Nanobody design against a Lachnospiraceae sigma-70 region 4 protein

The surface covered by the nanobody consisted of a nonpolar patch on the target's helices, bordered by charged side chains, and an adjoining loop near the N terminus. The target was an RNA polymerase sigma-70 region 4 domain-containing protein from unclassified Lachnospiraceae. All structures and binding effects here were model predictions, and experiments might show otherwise.

Target sequence: MRKKKEKEVEGFVKWELELFRNECNFTPDESMFFDLRNEGDGMSFEEIAGKMGYCMTKINKLSESVTEKIIKVLPLKEAFFKKYRDKYGE

Starting nanobody: EVQLVESGGGLVQPGGSLRLSCTTSTSISSFNVMGWYRQAPGKQRELVASIYSYGSTLYADSMKGRFTISRDNARNTVFLEMNNLTTEDTAVYYCNAMILIDPLGYIRYWGQGTQVTVSS

In silico complex, binder last:
Amino acid sequence: MRKKKEKEVEGFVKWELELFRNECNFTPDESMFFDLRNEGDGMSFEEIAGKMGYCMTKINKLSESVTEKIIKVLPLKEAFFKKYRDKYGE
Amino acid sequence: EVQLVESGGGLVQPGGSLRLSCTTSTSISSFNVMGWYRQAPGKQRELVASIYSYGSTLYADSMKGRFTISRDNARNTVFLEMNNLTTEDTAVYYCNAMILIDPLGYIRYWGQGTQVTVSS
């Protein structure tokens, strides 16, 4: 039986989304972009631009800023298991 | 297929030093962040240090000043230099690489780990 590899593609689960909402220090626009992108089936950038009333240049900048903030927090994910992941097990 | 291969672990006396290496099968510039984690028996895996694609580094508070993460893009290698080691640093050390994907998710790659044992 082959060893399972730890390199499969993963979408973020609910506790991880909560982690990012609380620890990434999103601006209100970034928080709205994050929610629209990650809730339900997720909206395309074009759909988000229409909903938020922004041009695509601004949406791309929001995406870049959100991505950078998530990358900064992502390596710390395990340190937040008790605050976020284990909370969902209750 | 992305592979991460750690080396440099072993047995060292307290106060000693080790350098861990992690070589990747692809360019290390393809990852948003790479880093080192460790897991001691009975404990959760914890971050040791990360290096971001834009060059910045992050260290866990307990490793500050003793450990240095660096990279060599030409050799596709990330290093962890560990100095002034104590028995509390005894753990399996894992290389890690991550790519954020769109819509929001990630790919996370782990090496098999290298044992570091600090013992007199």

Residues were numbered sequentially along each chain, without an antibody scheme. Every change was made in the binder, and each mutant was compared with its parent, the best design at that point.

The first mutant combined N32F in CDR1 with L58D in CDR2. Asn32 had rested on target Ile71, and Leu58 on target Leu76. The pair was predicted to be unfavorable for binding and was dropped. No reliable pose emerged, so contacts could not explain the result, although a carboxylate is generally a poor partner for leucine.

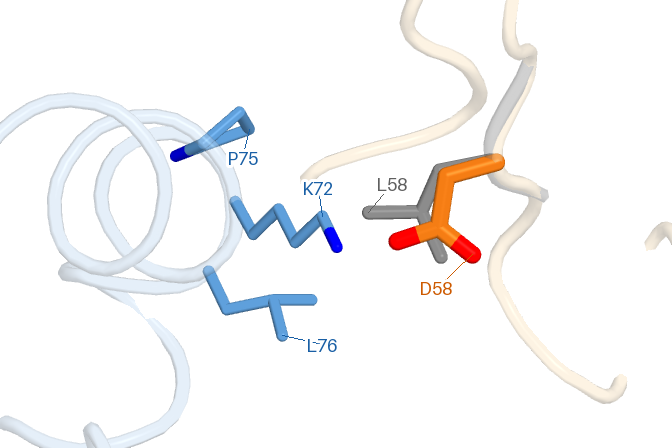
L58D near target Lys72, Pro75 and Leu76, with the old side chain in gray, the new one in orange and target residues in blue. Here and below, any dashes link polar atoms that lie close in one sampled model; the text counts only contacts that most of the models share.

P103V changed a CDR3 proline that only grazed target Arg37. Engineered into the parent, it greatly tightened predicted binding and was carried forward. Val103 packed against target Phe33, Phe34, Arg37 and Ser63, and its backbone hydrogen-bonded to target Asn38. Binder Asp102 traded its salt bridge with target Arg37 for a backbone hydrogen bond. Valine probably seated the loop in this partly aromatic pocket, and unlike proline it had a backbone NH to offer.

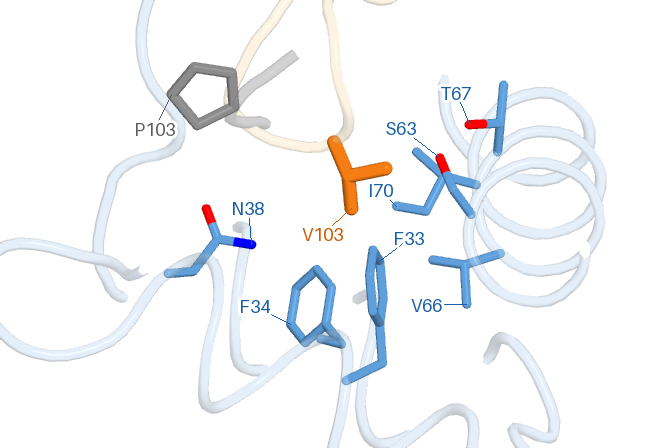
P103V with target Phe33, Phe34, Asn38 and Ser63.

Y52L replaced a CDR2 tyrosine that lay on target Ile71, Lys72 and Pro75 and hydrogen-bonded to the Lys72 backbone. Modelled binding was essentially preserved, and the parent was kept. Leu52 still touched target Ile71 and Lys72, while binder Leu58 picked up target Pro75, suggesting that the ring and its hydrogen bond were dispensable.

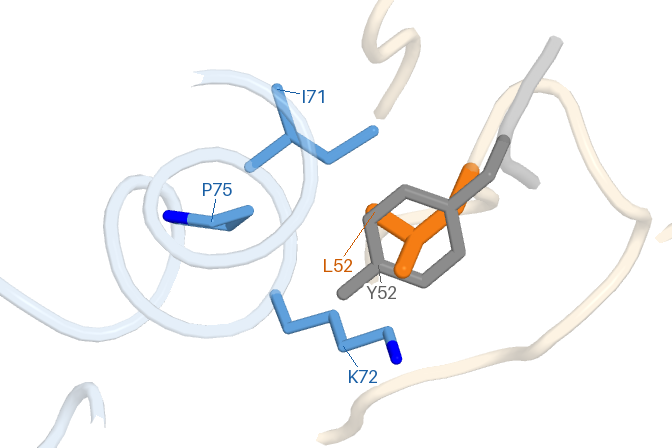
Y52L beside target Ile71, Lys72 and Pro75.

V103I and L104G were made together in CDR3. Val103 had occupied the pocket at target Phe33 and Phe34, while Leu104 touched target Arg37 and made a backbone-to-backbone hydrogen bond with target Phe12. In the model, the pair appeared to disfavor binding strongly. Ile103 only brushed target Arg37, and Gly104 kept just the backbone bond. Isoleucine may have been too long for the pocket, or glycine may have left the loop too flexible.

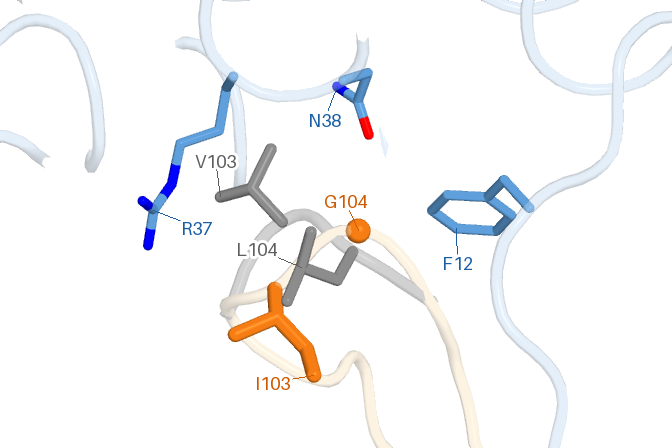
V103I and L104G with target Phe12, Arg37 and Asn38.

Y52W and L104F enlarged Tyr52, which sat on target Ile71, Lys72 and Pro75, and Leu104, which leaned on target Arg37. Under these changes, computed binding was far worse. Trp52 covered the same residues but moved its hydrogen bond to the backbone of target Ile71. Phe104 no longer packed against target Arg37, and binder Val103 lost target Phe34. A ring at 104 may have disturbed the CDR3 tip, though neither change was tested alone.

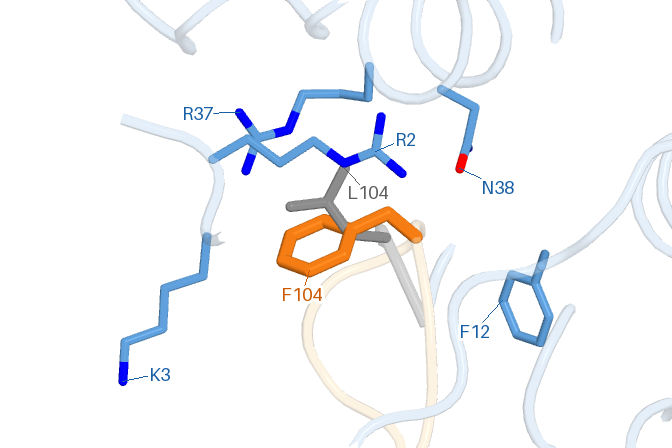
L104F near target Phe12, Arg37 and Asn38.

L58I moved the branch point of the CDR2 side chain that touched target Leu76. The change was predicted to be unfavorable for binding. Ile58 contacted target Pro75 instead, and a new salt bridge between binder Arg108 and target Glu10 did not compensate. Since the two side chains are similarly nonpolar, shape probably mattered here.

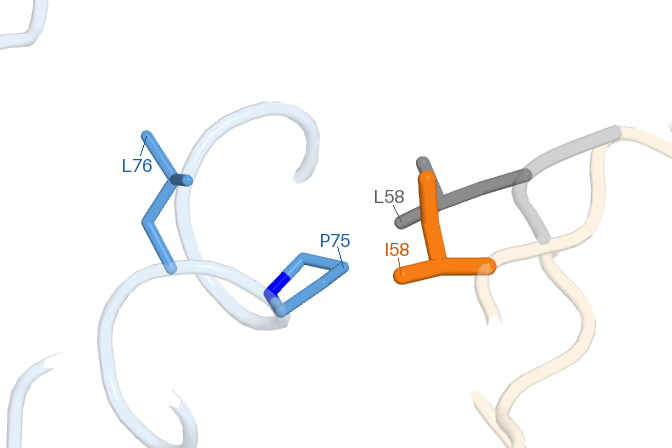
L58I beside target Pro75 and Leu76.

The next mutant carried V33L in CDR1 and I107Y in CDR3. Val33 had contacted target Ile71 and Pro75, and Ile107 had lain along target Lys7 and Val9. Introduced into the parent, the changes greatly loosened modelled binding. The nanobody could not be placed with confidence, leaving the cause unresolved. Both changes had replaced a beta-branched residue with a larger one.

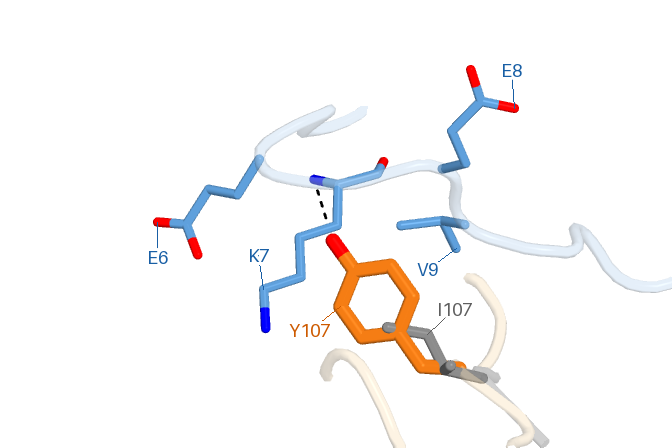
I107Y along the target segment from Glu6 to Val9.

Y54G removed a CDR2 ring that rested against target Lys72. Predicted binding was impaired. Gly54 made no consistent contact with the target, so the cost likely came from lost packing, added loop flexibility or both.

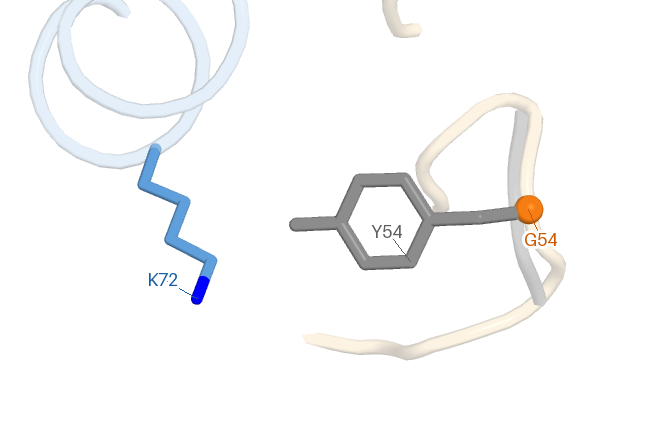
Y54G next to target Lys72.

L100W and V103A altered two nonpolar CDR3 residues. Leu100 had sat among target Phe12, Thr67, Ile70 and Ile71, and Val103 against target Phe33, Phe34, Arg37 and Ser63. Taken together, the changes appeared to weigh heavily against binding in the model. There was no dependable pose to inspect. Tryptophan could have overfilled one site, or alanine underfilled the other.

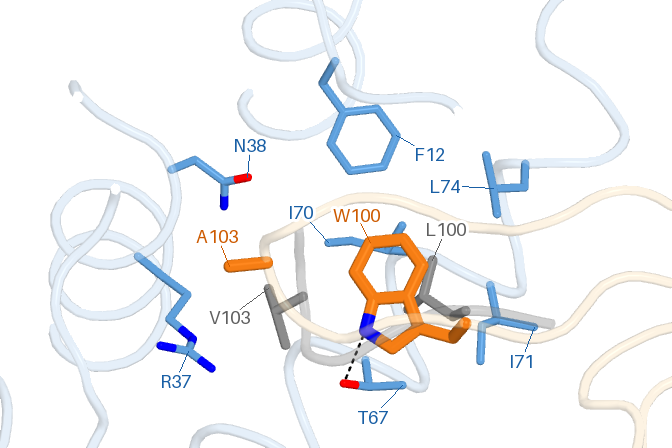
L100W and V103A with target Phe12, Arg37, Thr67, Ile70 and Ile71.

M98L was paired with G105S, both in CDR3. Met98 had reached target Leu74 and Pro75, while Gly105 skimmed the target loop from Val9 to Phe12. Under these changes, binding was expected to be much worse. Leu98 retained only target Leu74, Ser105 touched target Val9, and binder Tyr54 lost target Lys72. Either leucine's shorter reach or a side chain at the closely approaching glycine might have been responsible.

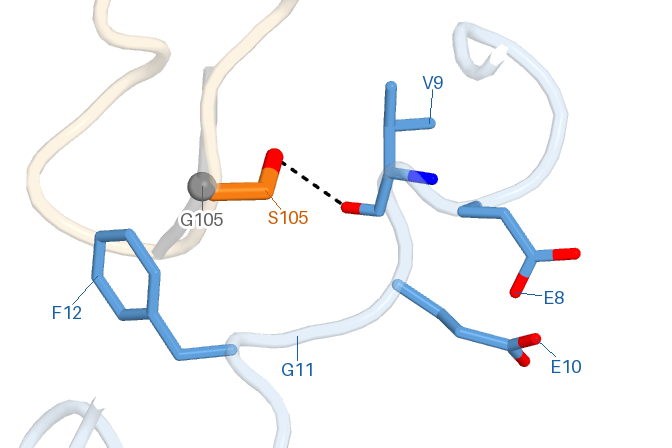
G105S beside the target loop from Glu8 to Phe12.

V103P and G105H restored the original proline in place of the valine at target Phe33 and Phe34, and replaced the glycine beside the target loop. The combination was computed to be unfavorable for binding. Pro103 touched target Phe33, Val66 and Thr67 but lacked the bond to Asn38, and His105 lay on target Val9, Glu10 and Gly11. Binder Val33 and Leu47 both lost target Pro75, suggesting that the new contacts came with a shift in how the nanobody sat.

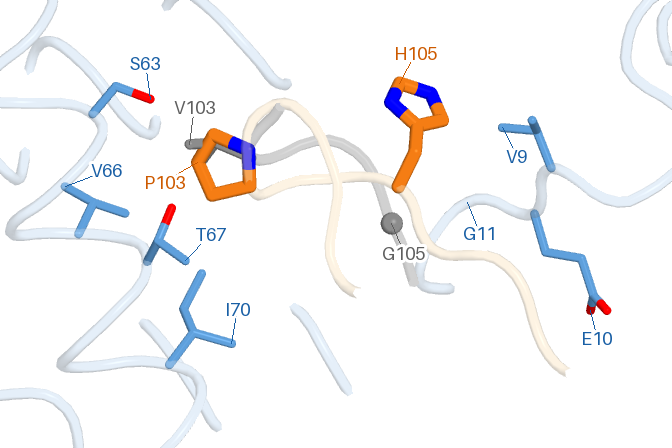
V103P and G105H with target Val9, Glu10, Gly11, Val66 and Thr67.

Y52L was tried again, now with L104V. Tyr52 had covered target Ile71, Lys72 and Pro75, and Leu104 had engaged target Phe12 and Arg37. Built into the parent, the two changes tightened predicted binding, and both were carried forward. Val104 kept its predecessor's contacts, Leu52 touched target Ile71 and Lys72, and binder Leu58 gained target Lys72 and Pro75. Binder Arg108 lost its salt bridge to target Glu78. Because Y52L alone had been neutral, the gain probably depended on L104V, whose compact, beta-branched side chain may have steadied the backbone pairing.

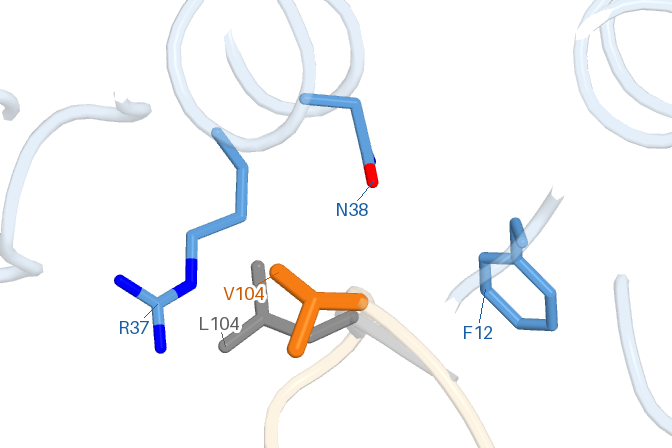
L104V with target Phe12, Arg37 and Asn38.

G105F and I107N both faced the target loop, where Gly105 had made only glancing contact and Ile107 had packed against target Lys7 and Val9. Modelled binding was severely impaired. Phe105 lay on target Glu10 and Gly11, but Asn107 scarcely reached target Val9. Lost nonpolar packing at 107 and lost backbone freedom at 105 were both plausible causes.

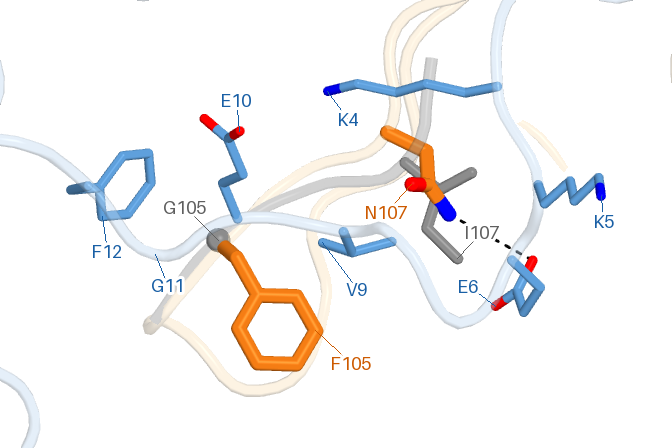
G105F and I107N near target Val9, Glu10, Gly11 and Phe12.

V103P and V104A replaced the adjacent CDR3 valines. Val103 had contacted target Phe33, Phe34, Asn38 and Ser63, and Val104 target Phe12 and Arg37. As a pair, they appeared strongly to disfavor binding in the prediction. The model settled on no clear pose, so the reason remained uncertain, but the result agreed with the earlier preference for valine over proline at 103.

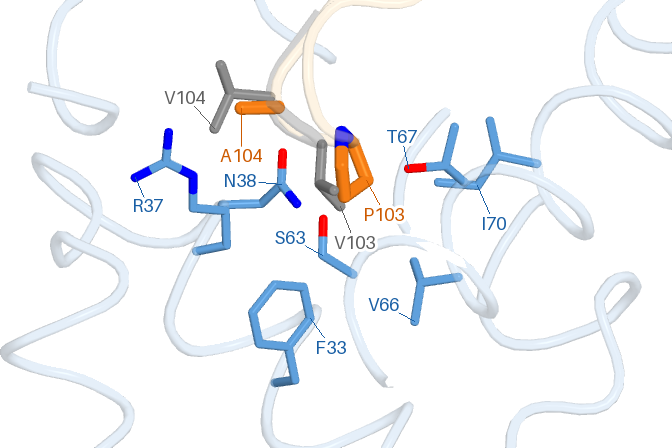
V103P and V104A with target Phe33, Arg37, Asn38 and Ser63.

V33I was combined with R108Q. Val33 had rested on target Ile71 and Pro75, while Arg108 in CDR3 sat near the like charge of target Lys77. Under these changes, predicted binding was better, and the mutant became the parent. Ile33 added target Leu74 to its contacts, as did binder Leu100, and Gln108 hydrogen-bonded to target Glu10. Fuller packing and relief of charge repulsion could each have helped, but their shares were not separated.

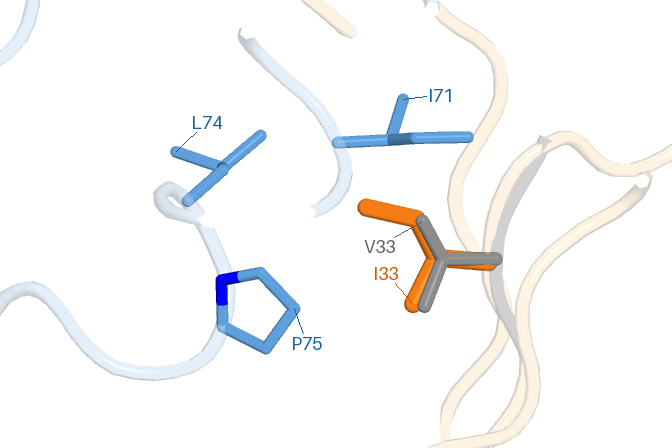
V33I against target Ile71, Leu74 and Pro75.

S50D put a charge on a small CDR2 residue that touched target Pro75. It was modelled as unfavorable for binding. Asp50 kept that contact, but binder framework residue Leu47 lost target Leu76. The likely cost was partly burying a carboxylate against a nonpolar surface with no compensating partner.

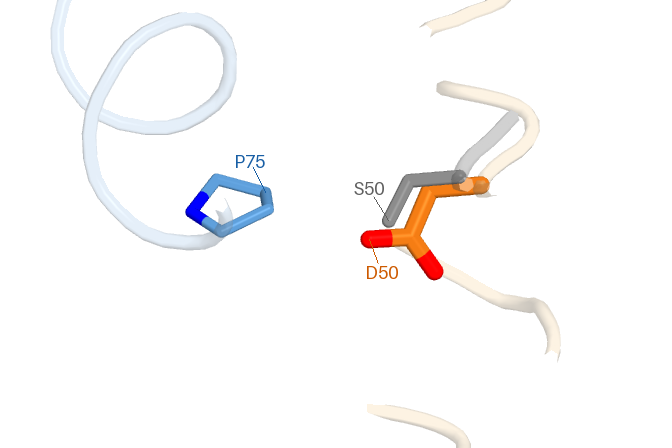
S50D next to target Pro75.

G105D and I107T changed the glycine that skirted target Val9 to Phe12 and the isoleucine on target Lys7 and Val9. Engineered into the parent, they sharply loosened computed binding. Asp105 touched target Val9, while Thr107 and binder Ile101 both lost it. Poorer nonpolar cover of that valine, or an acid placed near target Glu10, may have accounted for this.

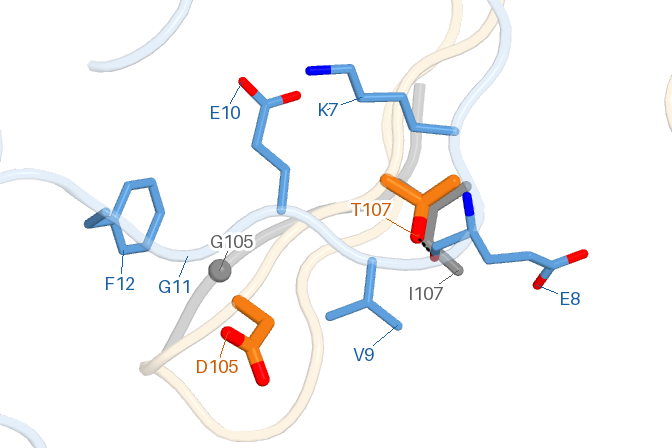
G105D and I107T along the target loop from Lys7 to Phe12.

V104Y and G105K enlarged Val104, which engaged target Phe12 and Arg37, and Gly105, which lightly touched the target loop. Binding was predicted to be impaired. Tyr104 kept both interactions, and Lys105 formed no salt bridge with nearby target Glu10. Binder Leu100 exchanged target Ile71 and Leu74 for Ile70, and binder Ile101 lost target Val9, hinting that the added bulk displaced other parts of CDR3.

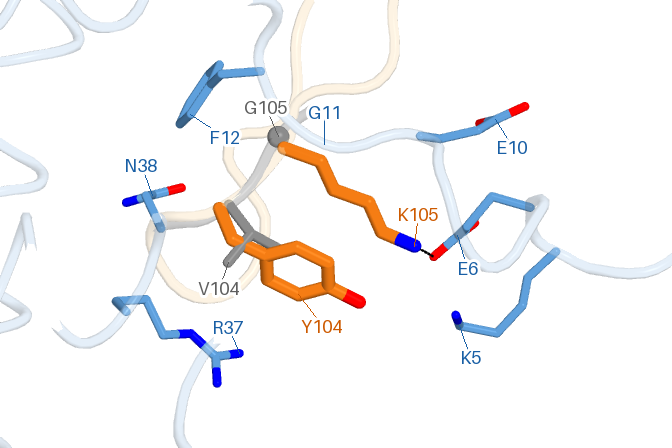
V104Y and G105K with target Glu10, Gly11, Phe12 and Arg37.

Y54I and Y109N replaced two tyrosines. In this parent, Tyr54 packed against target Glu68 and Ile71 and hydrogen-bonded to Glu68, while Tyr109 in CDR3 lay on target Lys7. Taken together, the changes appeared roughly neutral for modelled binding and were not adopted. Ile54 kept the packing without the hydrogen bond, and Asn109 hardly touched target Lys7. Unless the effects cancelled, neither tyrosine seemed essential.

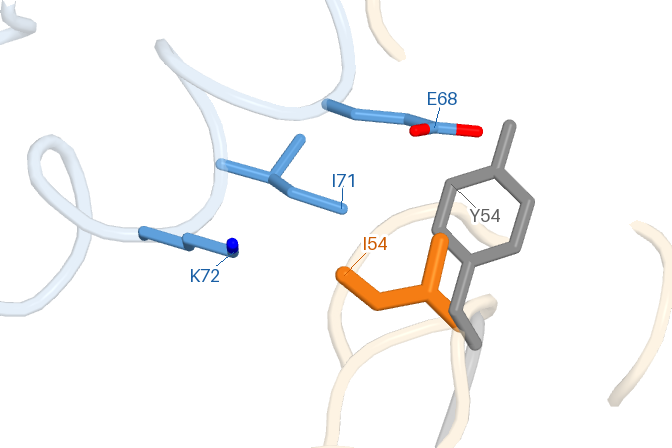
Y54I near target Glu68, Ile71 and Lys72.

The best design overall carried V33I, Y52L, P103V, L104V and R108Q. It was predicted to bind far better than the starting nanobody, and its interface was modelled with confidence.

Final nanobody: EVQLVESGGGLVQPGGSLRLSCTTSTSISSFNIMGWYRQAPGKQRELVASILSYGSTLYADSMKGRFTISRDNARNTVFLEMNNLTTEDTAVYYCNAMILIDVVGYIQYWGQGTQVTVSS

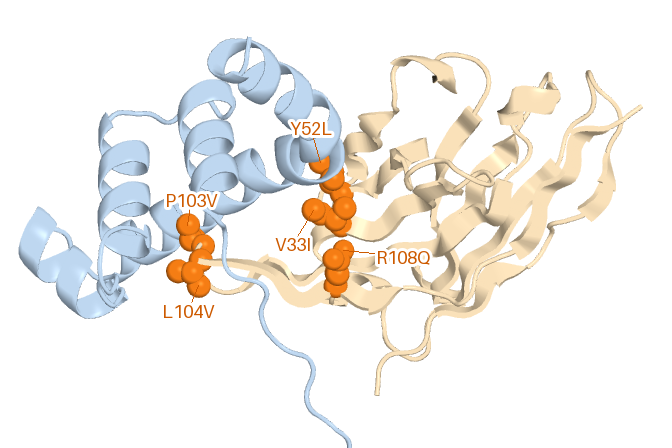
The whole final complex, with the target in pale blue, the binder in pale orange and the side chains that differ from the start as orange spheres.

The predictions favored a binder whose CDR3 combined compact nonpolar side chains with backbone hydrogen bonds. The clearest preference was for valine at binder position 103, packed against target Phe33 and Phe34 and bonded to Asn38. Binder Val104 and Tyr106 paired with the backbone of target Phe12 and Glu10, respectively. The favored design also kept Met98 and Leu100 against target Leu74, glycine at 105, and Ile107 on target Lys7 and Val9, and it placed neutral glutamine at 108. Support for those five positions came only from paired changes.

On the target surface from Ile71 to Leu76, the predictions favored uncharged binder residues of matching shape: isoleucine at 33, serine at 50, leucine at 58, and leucine or tyrosine at 52. Position 54 appeared to need a side chain large enough to pack. They disfavored proline at 103, aspartate at 50, glycine at 54 and isoleucine at 58. Every mutant with a side chain at 105, an aromatic or very small residue at 104, or a replacement for Ile107 also lost predicted binding, although each carried a second change that may have contributed.